# Nanobody mutations against a mycobacterial Clp R domain

A lone arginine stands out in this site on a Clp R domain-containing protein from an unclassified Mycobacterium. It sits on a helix, in a surface whose other charged residues are all acidic.

Target sequence: MFERFTETARQSIVGSQREAKSLNQASVGAELLLVSVLDQPDPILGPILESHGINAAAVRGRIWAVCDAGGETPSGHIPFSPEVKKALELSLRESLGLGHTEIGPLHLLLGVLAEGDNAGVQTLRDLNVDVAALTRELKTRAG

Starting nanobody: QVQLVESGGGLVQPGRSLRLSCAASGYTIKFSRKAWYRQAPGKQRELVASISHRGSTNYADSVKGRFTISRDNGKNTVYLQMNSLKPEDTAVYYCNVGREEYWGQGTQVTVSS

Folding the sequences together gives this model.
Amino acid sequence: MFERFTETARQSIVGSQREAKSLNQASVGAELLLVSVLDQPDPILGPILESHGINAAAVRGRIWAVCDAGGETPSGHIPFSPEVKKALELSLRESLGLGHTEIGPLHLLLGVLAEGDNAGVQTLRDLNVDVAALTRELKTRAG
Amino acid sequence: QVQLVESGGGLVQPGRSLRLSCAASGYTIKFSRKAWYRQAPGKQRELVASISHRGSTNYADSVKGRFTISRDNGKNTVYLQMNSLKPEDTAVYYCNVGREEYWGQGTQVTVSS
């Protein structure tokens, strides 16, 4: 799976680990993967996100407003949550279903949306994002 | 509209128990920090208990071993079980969801003989 990741997808993974550590989280949640994907420059994803009113600052602000309180600062590698593990599996399925050979930030986002029952999707809904419309446009523009 | 509605407060004798409930509507609280705060007359509001999305709990020292926070995601509800109540537990109890984002109106708990 990871051998298929583009550099920006790998940076999204690294960024999600950094976000989890800074918030003293015991696992990397889907909302942290989401915001790290949004941080990546991408000529296809960027314009789509803008047209749906999505920006990393707004997503971060929402995560902070509802975030789980952290306890101790983690002292090592922070594991992925079960929902992130599933989202990563779904990202591969989305890439293959589109006829693609790599997993980029767009596929990571599709994976989070396809998993569906996670704090990342809830964050988007809190910001009044039409998740179904976003999903359709992502698939259309990726193909 | 997001609403948090507390119930279960009242007047009880020392040593008795109460269970507070906070039902949320207009917002799914599953993925948020959930907490109970209390404010006694003339005092600042203080955290009583919190529970994370994943079930980690924290308690004020004054209530450890007596109070238990829990939630039922299917009912979109958070609870506070309060055992061995003392007069110093007398306060208005507030449900909180998120990092100070959403608040209930409060329910009075009075512990008096």

Every structure here, and every gain or loss, is a computational estimate rather than a measurement. Numbering is sequential along each chain, with no antibody scheme, and residues belong to the binder unless marked as the target's. The starting nanobody is the first running best.

## Round 1: Tyr27 to Val

Against the target, Tyr27 to Val is predicted to be unfavorable. In CDR1, tyrosine hydrogen-bonds to target Arg62 and Asp126 and rests against the latter. Valine keeps no stable contact, probably because it is short and has no polar group.

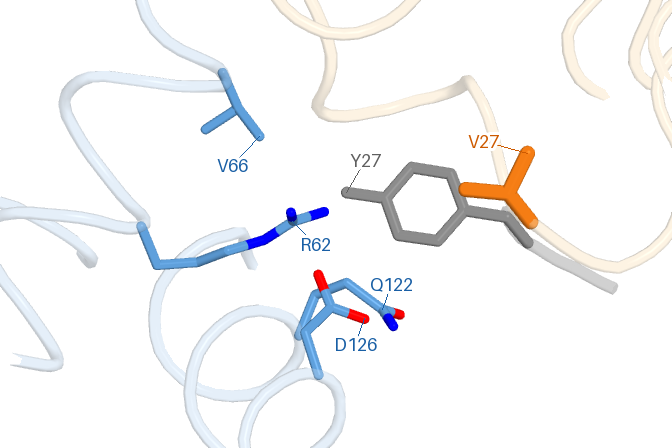
Tyr27 to Val near target Arg62 and Asp126, with the old side chain gray, the new one orange and target residues blue. Throughout, dashed lines are the polar contacts of just the one model drawn; some don't hold up in repeat predictions, and the text doesn't count them.

## Round 2: Tyr27 to Phe, Phe31 to Ala

This entry is a large predicted regression from the running best. Position 27 gives up its hydroxyl, and CDR1 position 31 loses the ring covering target Asp117, Asn118, Ala119 and Gln122. No reliable binding geometry emerges, and either loss could be responsible.

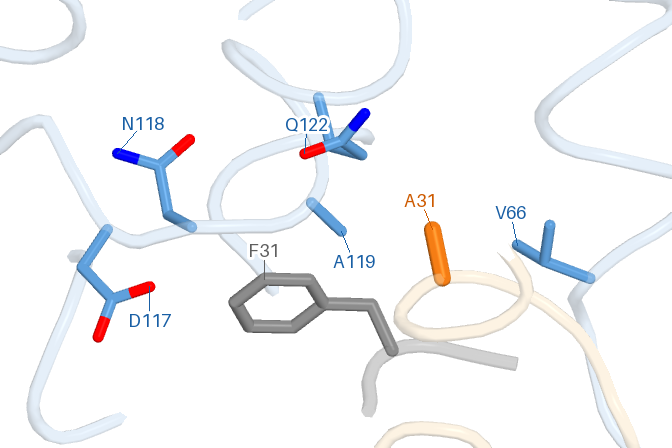
Phe31 to Ala beside target Asp117, Asn118, Ala119 and Gln122.

## Round 3: Lys30 to Gly, Tyr102 to Gly

This variant shows a large loss in computed affinity. The mutations remove a CDR1 salt bridge to target Asp117 and a CDR3 hydrogen bond to target Arg62. Glycines may also loosen the loops, but the variant's placement is too uncertain to tell.

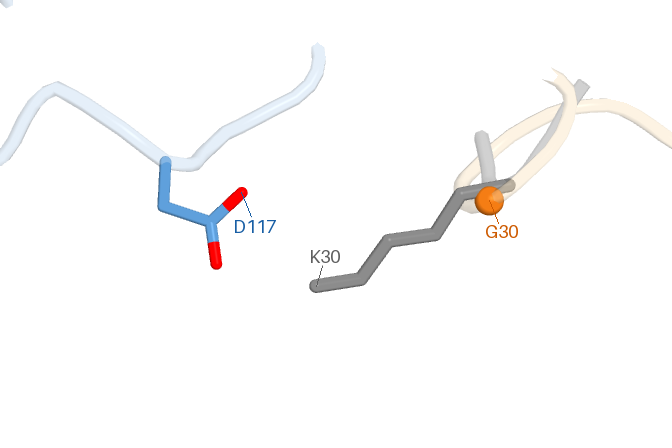
Lys30 to Gly near target Asp117, with the variant laid onto the earlier design's pose.

## Round 4: Ser52 to Asn, Arg54 to His

These CDR2 mutations are predicted to be unfavorable. Ser52 rests on target Asp68, whereas Asn52 only grazes it. His54 keeps arginine's hydrogen bond to target Ser27 but loses the salt bridge to target Glu83. That loss may contribute, although Arg99 gains a bridge to target Asp68.

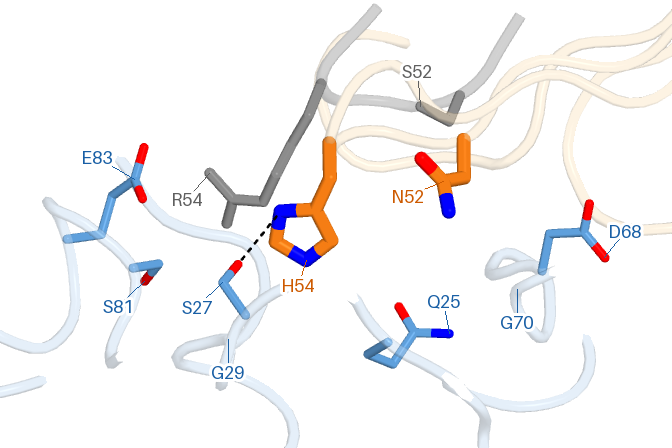
Ser52 to Asn and Arg54 to His near target Ser27, Asp68 and Glu83.

## Round 5: Tyr27 to Phe, Arg99 to Tyr

The computed result is a large regression from the running best. In CDR3, Arg99 lies against target Trp64 and Ala65 and hydrogen-bonds to their backbone. The variant cannot be placed with confidence. It shares the missing hydroxyl with round 2, though neither round isolates that change.

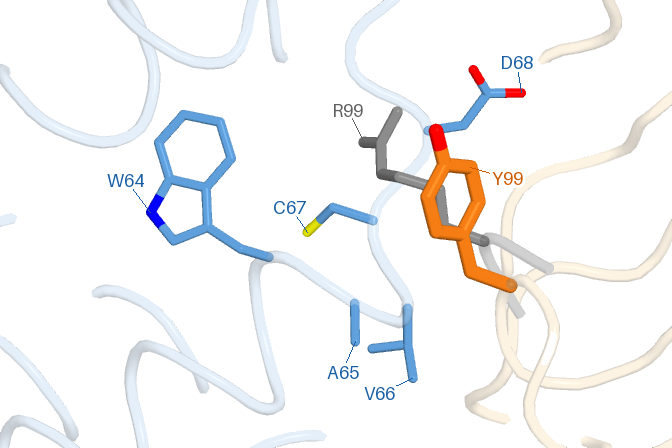
Arg99 to Tyr beside target Trp64 and Ala65.

## Round 6: Phe31 to Trp, Arg99 to Ser

This variant gains predicted affinity and becomes the running best. Trp31 covers the same patch as phenylalanine, extends to target Glu83 and hydrogen-bonds to target Asp117, as its larger ring and indole NH allow. Ser99 gives up arginine's contacts and only brushes the target.

The binder also shifts. His53 gains contacts with target Glu31 and Cys67, and Asn58 bonds to target Asp68. Tyr27 lets go of target Arg62, Arg33 of target Val66 and Ser52 of target Asp68. Either mutation could drive the gain, and both carry forward.

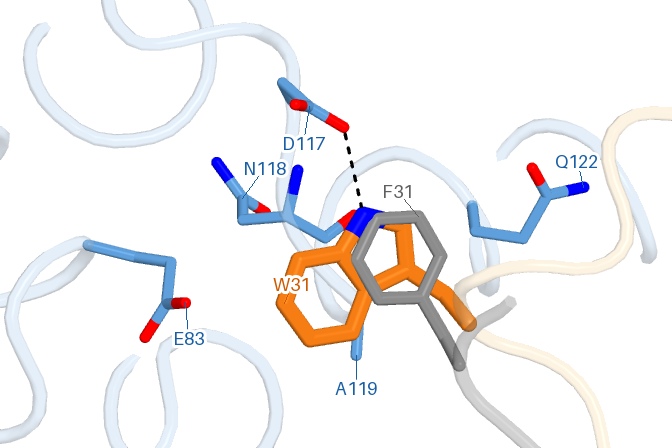
Phe31 to Trp among target Glu83, Asp117, Asn118, Ala119 and Gln122.

## Round 7: Arg54 to His

On its own, Arg54 to His is predicted to be strongly unfavorable. Arginine here forms salt bridges with target Glu31 and Glu83. The shorter, mostly neutral histidine only skims the surface, and Asn58 loses its bond to target Asp68. This acidic patch appears to need reach and positive charge.

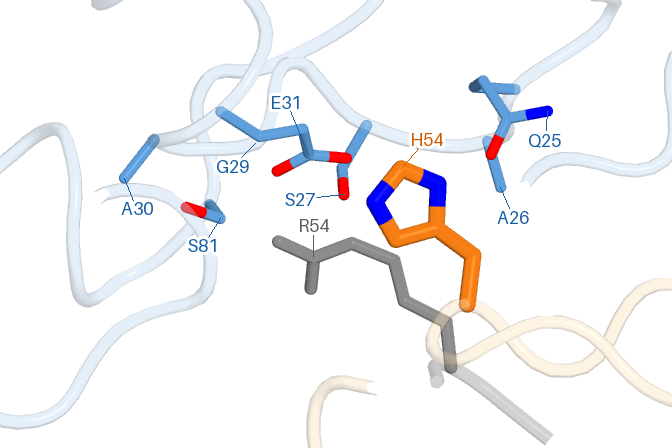
Arg54 to His near target Gln25, Ser27, Gly29 and Glu31.

## Round 8: Ser32 to Asn, Glu101 to Leu

This entry is a predicted improvement and becomes the running best. In CDR1, Ser32 makes little contact, while Asn32 hydrogen-bonds to target Asp126. In CDR3, Glu101 pairs with target Arg62 but sits near the like charge of target Asp126. Leu101 lies against both, plausibly trading the salt bridge for packing without repulsion. The Gly98 backbone also bonds to target Arg62. The mutations share the credit.

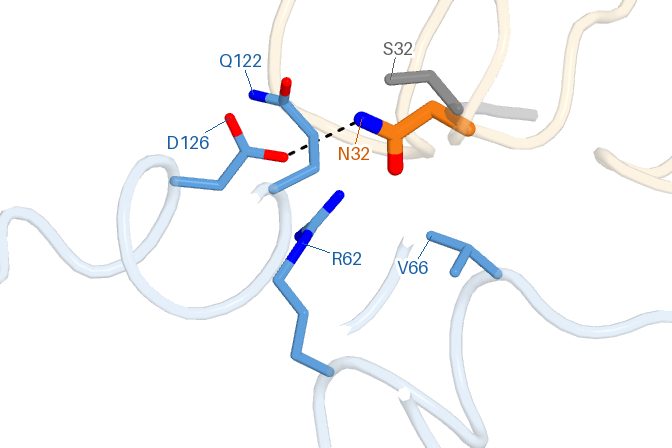
Ser32 to Asn near target Arg62, Gln122 and Asp126.

## Round 9: Thr28 to Ser, Gly98 to Asp

This variant loses computed affinity. Thr28 in CDR1 has only a faint contact with target Gln122, and serine has none that lasts. In CDR3, Asp98 replaces glycine's backbone bond to target Arg62 with a salt bridge, but brings negative charge close to target Asp126. Leu101 also loses its packing, so the bridge may cost more than it offers.

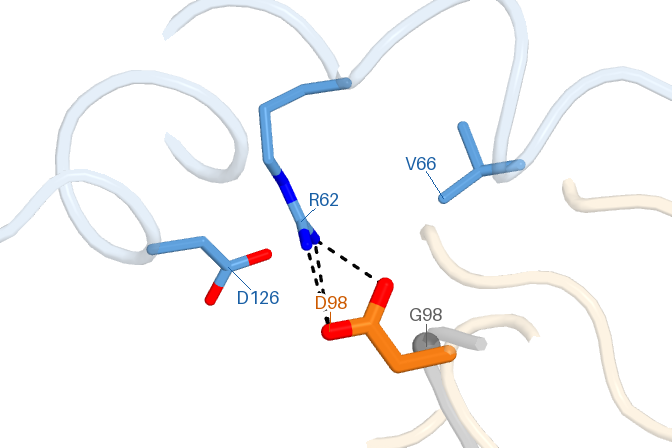
Gly98 to Asp near target Arg62 and Asp126.

## Round 10: Tyr27 to His, Gly98 to Tyr

The pair is predicted to be strongly unfavorable. It alters both the ring bonded to target Asp126 and the glycine bonded to target Arg62. Shorter reach at 27 or crowding at 98 could be responsible, but there is no dependable model of the complex to check.

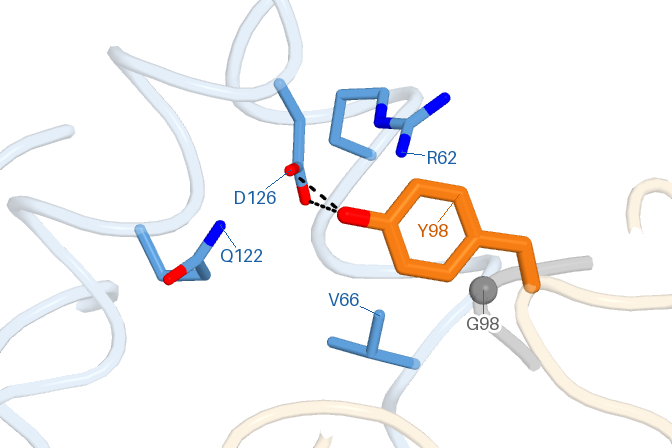
Gly98 to Tyr near target Arg62, Val66 and Asp126.

## Round 11: Asn32 to Gln, Gly98 to Leu

This entry is a modelled regression from the running best. Gln32 preserves the hydrogen bond to target Asp126. Leu98 loses the backbone bond to target Arg62, and Leu101 again loses its packing. Together with round 9, this suggests that a side chain at 98 disturbs CDR3, although it is never tested alone.

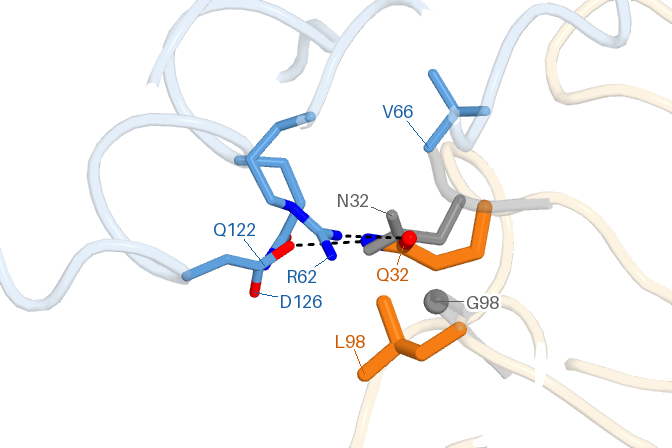
Asn32 to Gln and Gly98 to Leu near target Arg62 and Asp126.

## Round 12: Asn32 to Ser, Arg54 to Tyr

Predicted affinity falls for this variant. Ser32 gives up the hydrogen bond to target Asp126. Arg54, whose contacts vary between models, here only grazes target Asp68, while Tyr54 bonds to target Glu31. The lost bond at 32 or the lost positive charge may outweigh that gain.

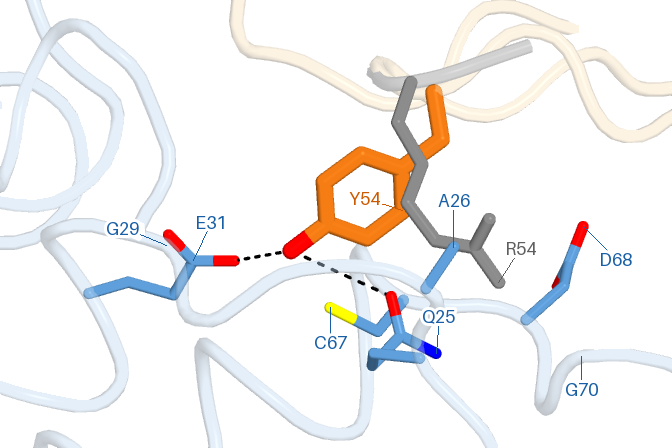
Arg54 to Tyr near target Glu31 and Asp68.

## Round 13: Ser52 to Asn

Alone, Ser52 to Asn is predicted to be strongly favorable, and it joins the running best. Serine rests on target Asp68, whereas the longer amide hydrogen-bonds to the backbone of target Cys67, probably anchoring CDR2. The same mutation in round 4 lacks this bond, but there it comes with His54 and precedes the shift in pose.

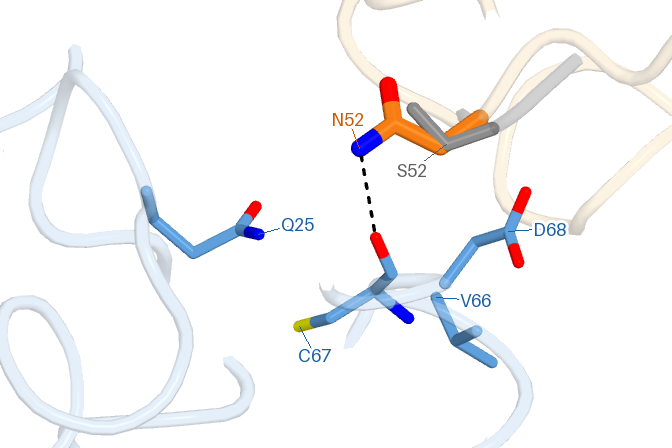
Ser52 to Asn beside target Cys67 and Asp68.

## Round 14: Trp31 to Phe, His53 to Tyr

This entry is a predicted regression from the running best. Phe31 loses the hydrogen bond to target Asp117 and the contact with target Glu83. In CDR2, Tyr53 keeps histidine's bond to target Glu31 but trades target Val66 and Cys67 for Ala119. Asn52, Arg54 and Asn58 all lose polar links, suggesting that the loop settles differently.

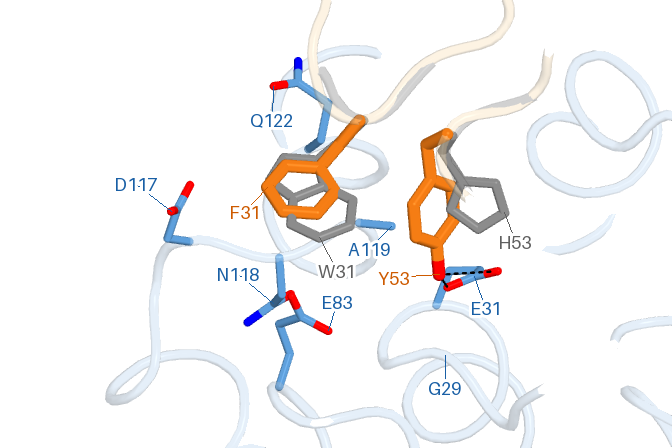
Trp31 to Phe and His53 to Tyr near target Glu31, Glu83, Asp117 and Ala119.

## Round 15: Tyr27 to Asp, Leu101 to Ala

This variant shows a large loss in computed affinity. Tyr27 now bonds to and lies against target Gln122 and Asp126. Aspartate scarcely reaches the former and is likely repelled by the latter. Ala101 gives up leucine's packing on target Arg62 and Asp126, and several CDR2 contacts also disappear.

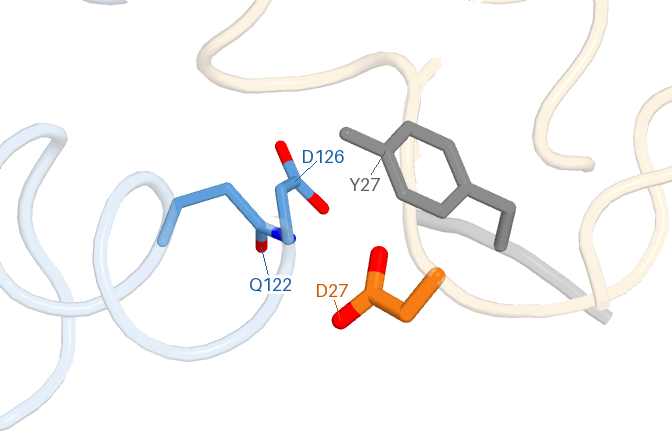
Tyr27 to Asp near target Gln122 and Asp126.

## Round 16: Trp31 to Phe, His53 to Gln

The pair is predicted to be strongly unfavorable. Phe31 again lacks the bond to target Asp117. Gln53 loses histidine's contacts with target Glu31, Val66 and Cys67, and Tyr27 leaves target Asp126. The drop exceeds that of round 14, which also has Phe31, suggesting that a ring at 53 matters.

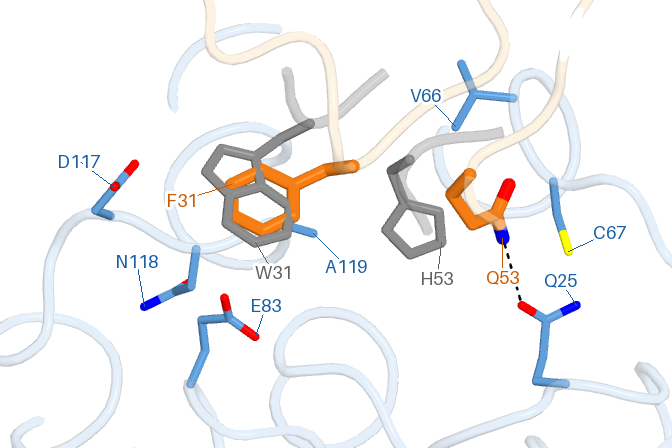
Trp31 to Phe and His53 to Gln near target Val66, Cys67, Glu83 and Asp117.

## The overall best design

The best design comes from round 13 and carries Phe31 to Trp, Ser32 to Asn, Ser52 to Asn, Arg99 to Ser and Glu101 to Leu. It is predicted to bind far better than the start, with a confidently modelled interface.

Final sequence: QVQLVESGGGLVQPGRSLRLSCAASGYTIKWNRKAWYRQAPGKQRELVASINHRGSTNYADSVKGRFTISRDNGKNTVYLQMNSLKPEDTAVYYCNVGSELYWGQGTQVTVSS

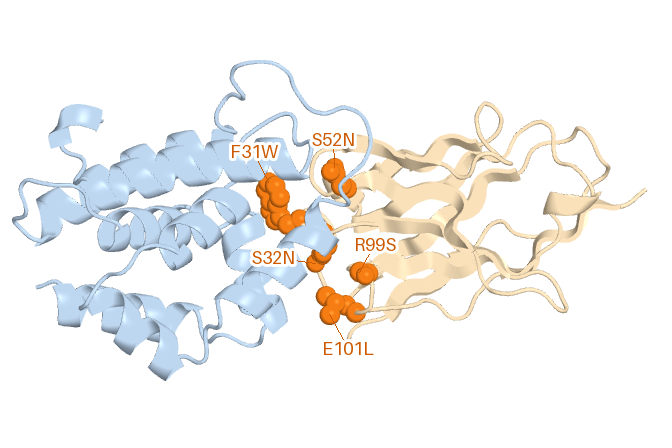
The whole final complex, with the target pale blue, the binder pale orange and side chains that differ from the start as orange spheres.

## What this target wants

In CDR1, the predictions favor side chains that both pack and donate hydrogen bonds: Tyr27 against target Gln122 and Asp126, and Trp31 over the patch around target Asp117. Lys30 pairs with that aspartate, while Asn32 links target Arg62 and Asp126.

In CDR2, they favor Asn52 for the backbone of target Cys67, a compact polar ring at His53 for target Glu31, and positively charged Arg54 near target Glu83. Arg33, Ser50 and Asn58 surround target Asp68.

In CDR3, they favor glycine at 98 and a neutral, hydrophobic leucine at 101, with Glu100 supplying the salt bridge to target Arg62.

The predictions argue against acidic side chains close to target Asp126, bulk at 98, and replacing Tyr27 or Arg54. Most of these preferences rest on paired mutations, so the clearest evidence is for Tyr27, Asn52 and Arg54, each tested by a single change.